# A nanobody against the helical face of ribosomal protein uL29

A glutamate projects from among the hydrophobic side chains on one helix of our target, the bacterial large ribosomal subunit protein uL29. The starting nanobody hydrogen-bonds to it through the backbone of CDR3.

Target: MSINDLRELSIMELENKILDLKKELMDSRFALATSQIEDTSVFKKIKKEIAQANTILNQKINDMNAEDNNE

Starting nanobody: EVQLVESGGGLVEAGGSLRLSCVASGLTRSPKVMAWFRQVPGQEREFVSHITWRSGSTYYADSVKGRFTISRDNAKNAMYLQMNELKPDDTAVYYCAAIQRLRPGSLVNGGFSFWGQGTQVTVSS

Modelled complex:
Amino acid sequence: MSINDLRELSIMELENKILDLKKELMDSRFALATSQIEDTSVFKKIKKEIAQANTILNQKINDMNAEDNNE
Amino acid sequence: EVQLVESGGGLVEAGGSLRLSCVASGLTRSPKVMAWFRQVPGQEREFVSHITWRSGSTYYADSVKGRFTISRDNAKNAMYLQMNELKPDDTAVYYCAAIQRLRPGSLVNGGFSFWGQGTQVTVSS
């Protein structure tokens, strides 16, 4: 998923996406530990997507926290 | 002091409807997000729905999408949950929650700043 695609997600969708990616990373680590895979390039890809998603999430959270609700 | 007070719970037959209300008091500023969660004894609290206060944007758990409708009344600092086509699996204590400042993970993990006491919803077969 590209960073531009991540920017289109809502805060809740981003939080859910990060949970899904963390589960995928955990599953991949299990597959490596049980010799189901040997290639570790997937860890770098998943970790990068988690980092990108967190960056976008923080930006959206900061924007929402800065909003004036006209109160 | 901030207080959230839920009302509208009760006993209803499967297929029936209930309307929950949550009134917030003591807020110095409107919340950024208000939400409904529910909990069955012995289970973890489950997200039901939320509404962003300024935009009115809504989000629903898949299990309630199409049957529940969240809404708000800015003038009353009130939030509502219209629950239609109720199922026995909807039986739970329903909690109102509010957050004035978001942190990463707060919406999905129920990291809200203020919580009500809960109102029981029981759906009989």

That glutamate is target E15, and the site extends across I11, M12 and L19 to a second helical stretch bearing I61, M64 and N65. Numbering runs sequentially along each chain and follows no antibody scheme. Every structure and binding outcome here is computed, not measured. Each round makes its swaps in the current lead, the best design so far.

## 1. Y59->M/V108->Y

For predicted binding, Y59->M/V108->Y is harmful. Binder M59 still touches target M12 and adds E13, but lacks tyrosine's hydrogen bond to N16. In CDR3, Y108 keeps only target L19, and both it and binder L107 lose their backbone bonds to E15, suggesting a displaced loop. The starting design remains the lead.

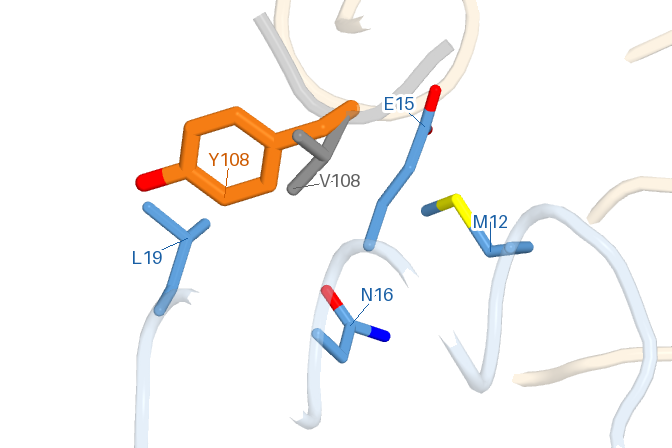
V108->Y, with the old side chain gray, the new one orange, and target M12, E15, N16 and L19 blue. These views use one predicted model apiece and draw its polar contacts as dashes; the text follows the consensus of the predictions, so the two can differ.

## 2. S30->T/L107->K

The predicted effect of S30->T/L107->K is strongly unfavorable. In the lead, binder S30 hydrogen-bonds to target E71, while L107 rests on target I11 and bonds to E15 through its backbone. The variant has no reliable placement, perhaps because lysine brings charge to a hydrophobic contact.

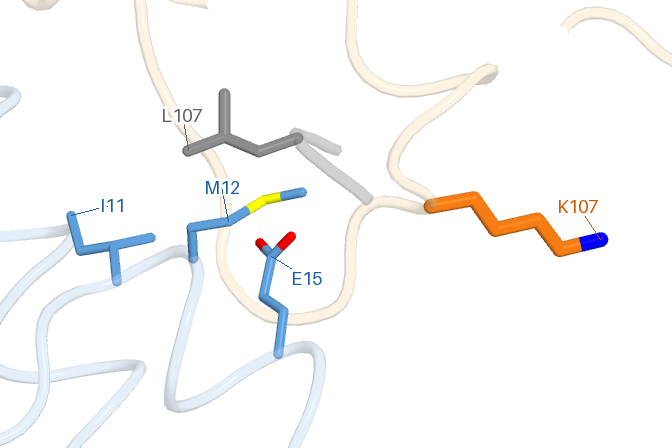
L107->K, laid onto the earlier pose, beside target I11, M12 and E15.

## 3. V33->Y/G105->L

Predicted binding under V33->Y/G105->L is improved. In CDR1, V33 only grazes target M64, whereas the longer tyrosine packs against it. In CDR3, L105 keeps glycine's backbone bond to target E15 and adds packing there, as does neighboring L107. Either swap could be responsible, and both enter the current lead.

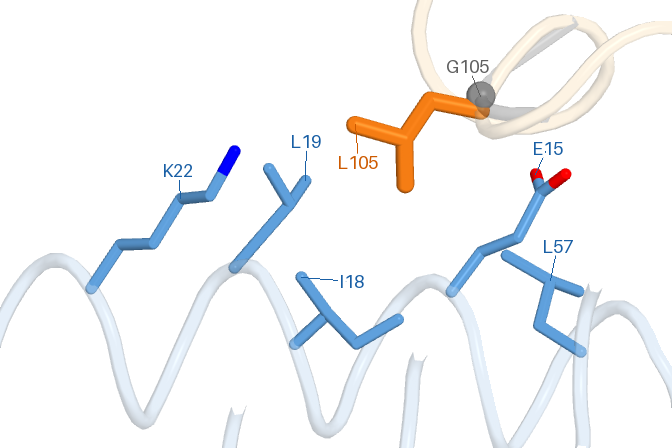
G105->L with target E15, I18, L19, K22 and L57.

## 4. S106->N/N109->F

For modeled binding, S106->N/N109->F is detrimental. In CDR3, N106 retains the backbone bond to target E15, and F109 reaches target L19 where asparagine had no steady partner. These contacts don't explain the decline, and the lead is unchanged.

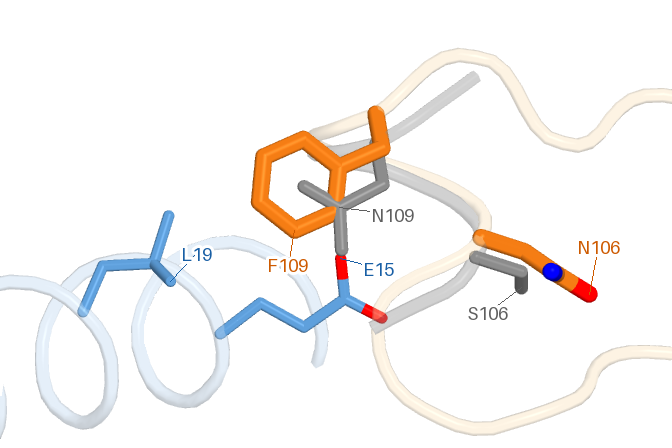
S106->N/N109->F with target E15 and L19.

## 5. K32->Y/L102->V

K32->Y/L102->V has a strongly unfavorable computed effect. In the lead, CDR1's K32 bonds to the target backbone at M64 and E67, while CDR3's L102 lies against target I11, I61 and M64. The variant cannot be placed with confidence; valine may be too short to bridge the helices.

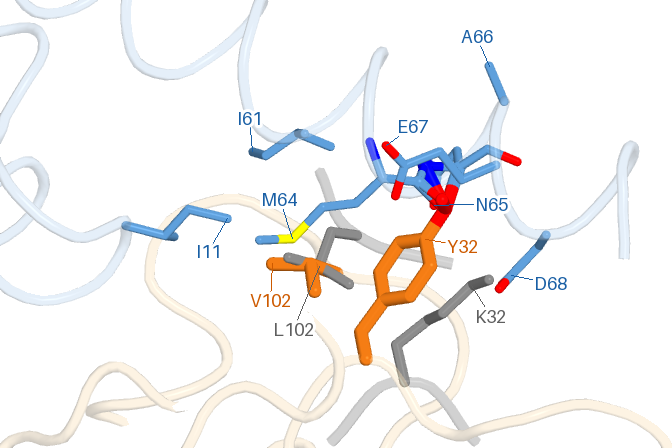
K32->Y/L102->V with target I11, I61, M64, N65 and E67.

## 6. L102->W/L105->E

Expected binding under L102->W/L105->E is severely impaired, and the complex becomes uncertain. Tryptophan may crowd leucine's place between target I11 and I61, while the new glutamate would put negative charge beside target E15.

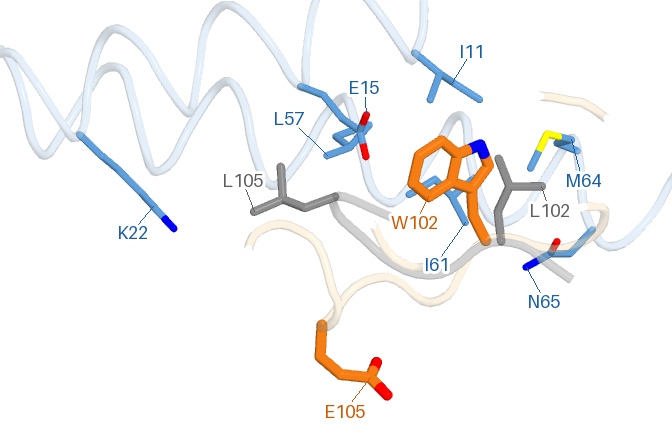
L102->W/L105->E with target I11, E15, I61 and M64.

## 7. K32->N/L102->S

For predicted binding, K32->N/L102->S is very harmful, leaving no trustworthy arrangement to inspect. Asparagine probably lacks lysine's reach to the target backbone, and small, polar serine offers little to replace leucine against target I11, I61 and M64.

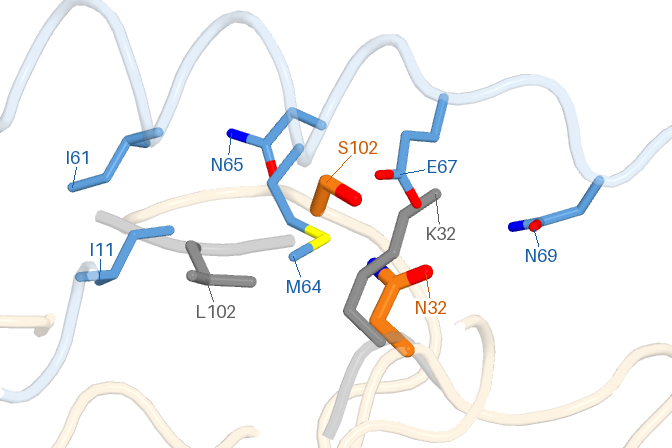
K32->N/L102->S, laid onto the earlier pose, beside target I11, I61, M64 and E67.

## 8. P104->Y/L107->H

The modeled effect of P104->Y/L107->H is strongly unfavorable. In the lead's CDR3, P104 touches target I61 and L107 covers target I11, M12 and E15. The variant's position is unclear, but losing proline could loosen the loop, and histidine is a polar substitute for leucine.

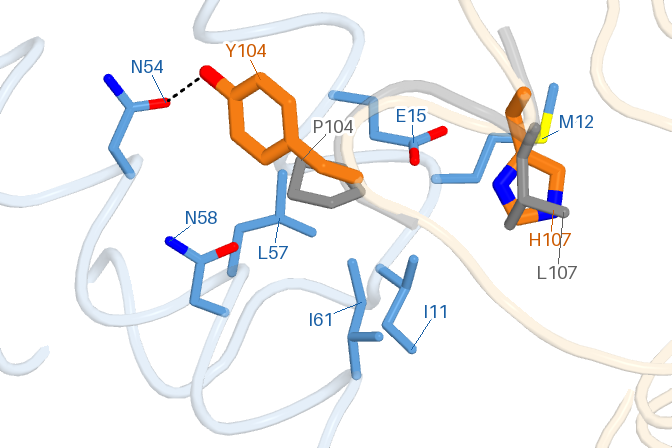
P104->Y/L107->H with target I11, M12, E15 and I61.

## 9. L105->I/L107->I

Predicted binding under L105->I/L107->I is badly impaired, with no dependable pose. Both leucines pack against target E15 and bond to it through their backbones. Isoleucine is similarly hydrophobic but branches closer to the backbone, so shape, at one position or both, is the likely problem.

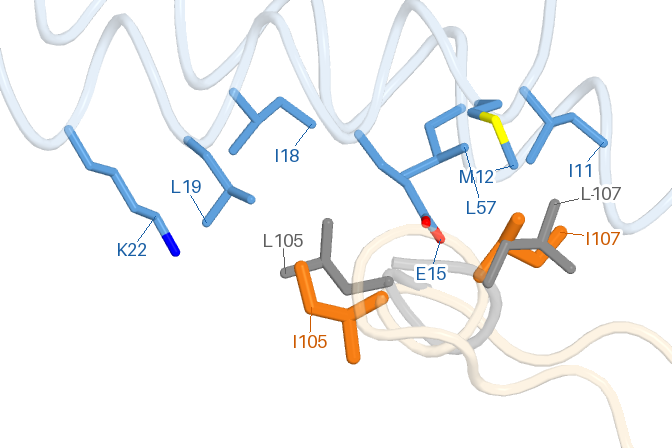
L105->I/L107->I with target I11, M12, E15 and L19.

## 10. L102->F/L105->K

For computed binding, L102->F/L105->K is very damaging. Lysine might seem a natural partner for target E15, yet no convincing complex emerges. Phenylalanine may fit poorly between target I11 and I61, or lysine may fail to replace leucine's packing.

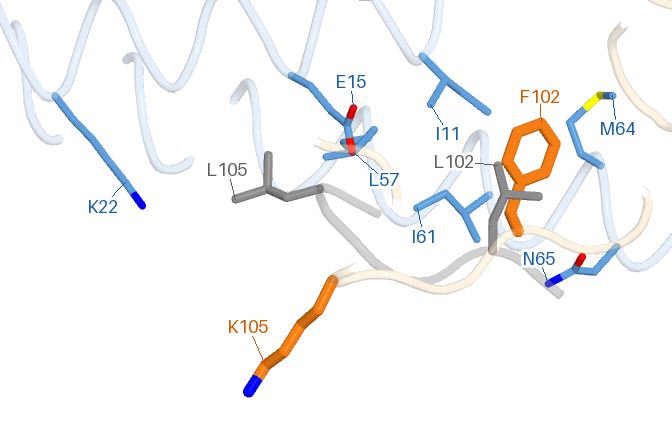
L102->F/L105->K with target I11, E15, K22 and I61.

## 11. R54->E/L105->K

R54->E/L105->K has a strongly unfavorable predicted effect, and the binding mode is uncertain. In the lead, CDR2's R54 hydrogen-bonds to the backbone of target D68. Glutamate could be repelled by that acidic stretch, and lysine at binder position 105 is again a suspect.

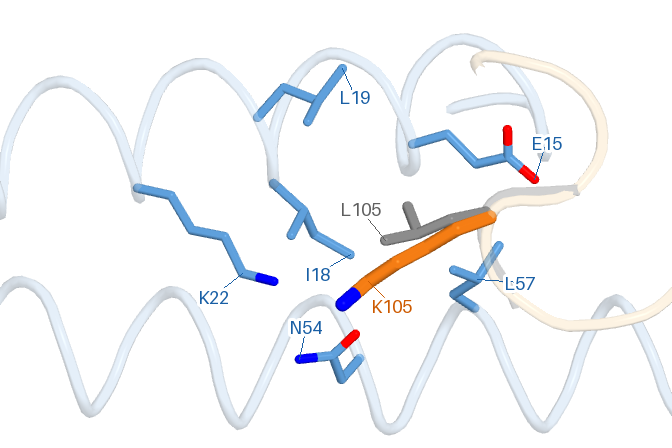
L105->K with target E15, I18, L19, K22 and L57.

## 12. K32->S/L105->T

Modeled binding under K32->S/L105->T is greatly impaired, and the nanobody has no clear placement. Both replacements are short and polar, so they plausibly give up lysine's hold around target M64 and leucine's packing on target E15. The round 3 design remains the lead.

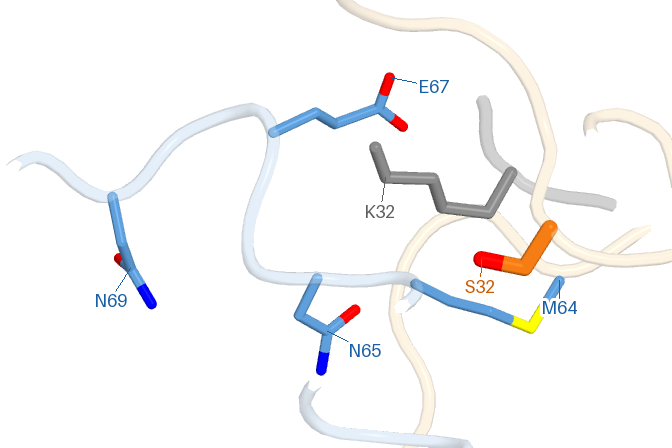
K32->S with target M64, N65, E67 and N69.

## 13. L105->F/S106->N

For predicted binding, L105->F/S106->N is beneficial. Binder F105 keeps the contacts with target E15 and extends onto I18, L19 and L57, a hydrophobic patch suited to an aromatic ring. Binder N106 loses serine's backbone bond and only brushes E15. Elsewhere, binder K32 gains a salt bridge to target D68, while L102 lets go of target M64. The ring is the likelier contributor, though it is not tested alone, and both swaps carry forward.

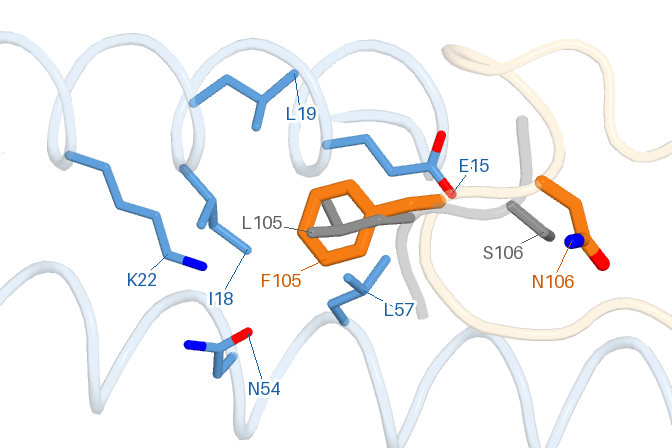
L105->F/S106->N with target E15, I18, L19 and L57.

## 14. H50->I/L102->Q

The expected effect of H50->I/L102->Q is strongly unfavorable. In the current lead, CDR2's H50 meets target M12, and L102 sits on target I11 and I61. No credible pose results, possibly because glutamine's amide is ill suited to those nonpolar neighbors, though losing histidine may also matter.

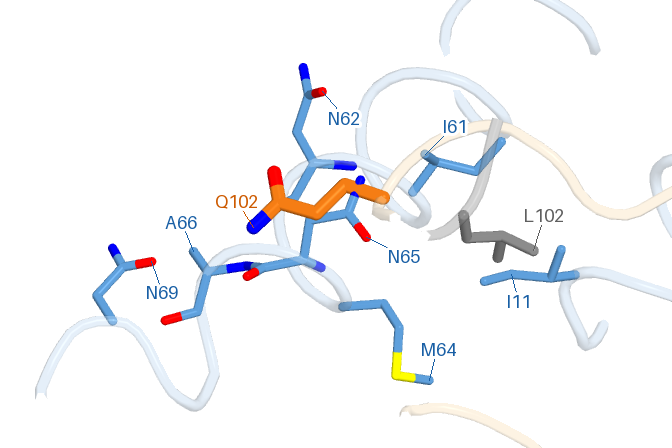
L102->Q, laid onto the earlier pose, beside target I11, I61, M64 and N65.

## 15. Y59->S/L107->K

Computed binding under Y59->S/L107->K is severely impaired, and the interface is left undefined. Serine is probably too short for tyrosine's contacts with target M12 and N16, while lysine would bring charge against target I11 and M12.

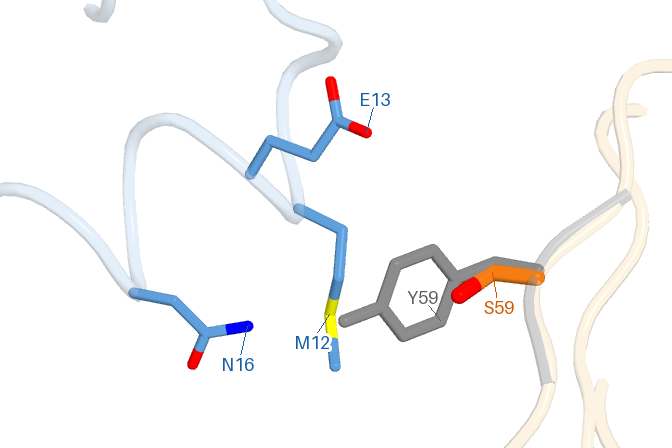
Y59->S, laid onto the earlier pose, beside target M12, E13 and N16.

## 16. N109->F/F112->Y

For modeled binding, N109->F/F112->Y is beneficial, and both CDR3 swaps join the lead. F109 adds hydrophobic packing on target L19, while neither residue at binder position 112 makes steady contact. F109 also reaches L19 in the unfavorable round 4, so that contact alone cannot explain the gain; F105 or Y112 may make the difference.

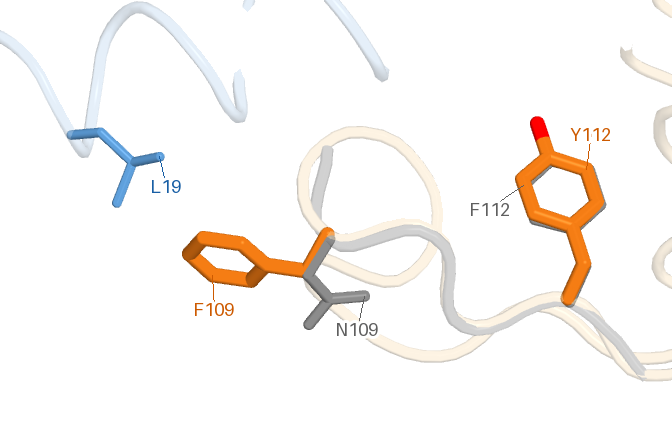
N109->F/F112->Y with target L19.

## 17. T52->L/L107->Y

T52->L/L107->Y has a strongly unfavorable predicted effect. CDR2's T52 only skims target M64, whereas L107 fits against target I11, M12 and E15. Either larger replacement might crowd the interface, but the variant's placement is too uncertain to tell.

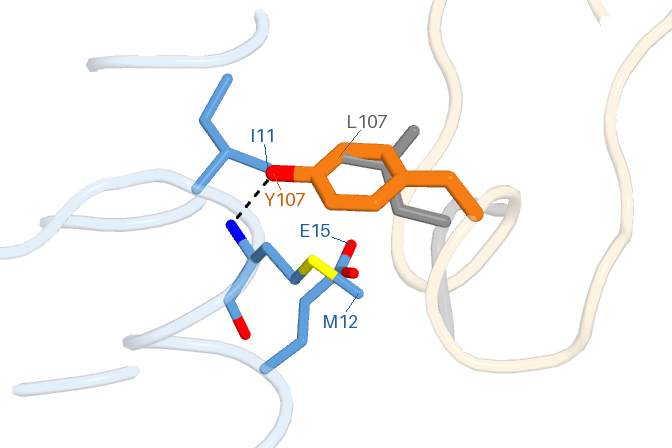
L107->Y with target I11, M12 and E15.

## 18. Y33->F/L102->F

Predicted binding under Y33->F/L102->F is greatly impaired, with no reliable complex. Binder Y33, which lies on target M64, loses only its hydroxyl. Suspicion falls more on the ring replacing leucine against target I11 and I61, a swap shared with round 10.

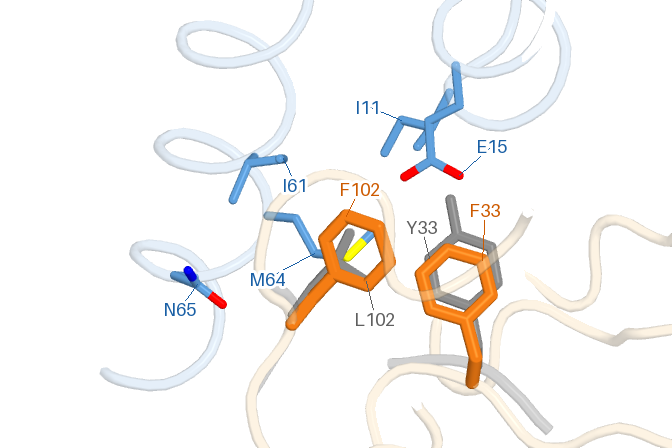
Y33->F/L102->F with target I11, I61, M64 and N65.

## What this target wants

The best design is the round 16 lead, predicted to bind far better than the start and modeled with a confident interface. It carries V33->Y/G105->F/S106->N/N109->F/F112->Y.

Final nanobody: EVQLVESGGGLVEAGGSLRLSCVASGLTRSPKYMAWFRQVPGQEREFVSHITWRSGSTYYADSVKGRFTISRDNAKNAMYLQMNELKPDDTAVYYCAAIQRLRPFNLVFGGYSFWGQGTQVTVSS

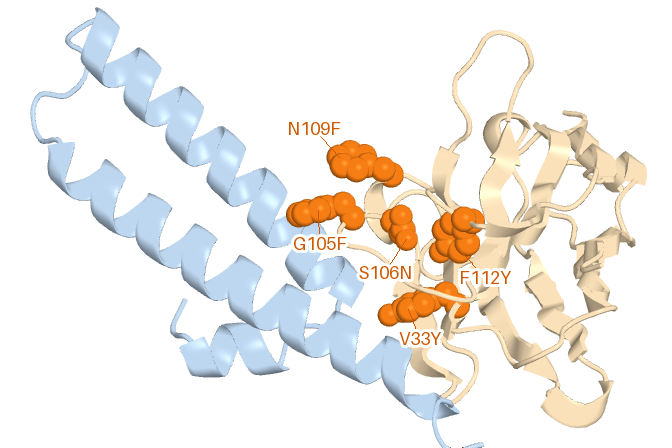
The final complex, with the target pale blue, the binder pale orange, and side chains that differ from the start as orange spheres.

The predictions favor a CDR3 that bonds to target E15 through the backbone of positions 105, 107 and 108 and covers the surroundings with hydrophobic side chains. Binder L102 bridges target I11 and I61, P104 adds contact with I61, and L107 and V108 cover target M12. Phenylalanine at 105 reaches target I18, L19 and L57, and in that setting F109 can join it on L19.

Outside CDR3, the models favor a long, positive K32 near target M64 and D68, a tyrosine at 33 against M64, and the rings of F47, H50 and Y59 around target M12, with Y59 also bonding to N16.

Because swaps come in pairs, individual blame is an inference. Still, every variant replacing binder K32, L102 or L107 is predicted to bind far worse, even with a change as mild as leucine to isoleucine. The predictions also argue against charged or small polar side chains at 105 and, more tentatively, a bulky ring at 108.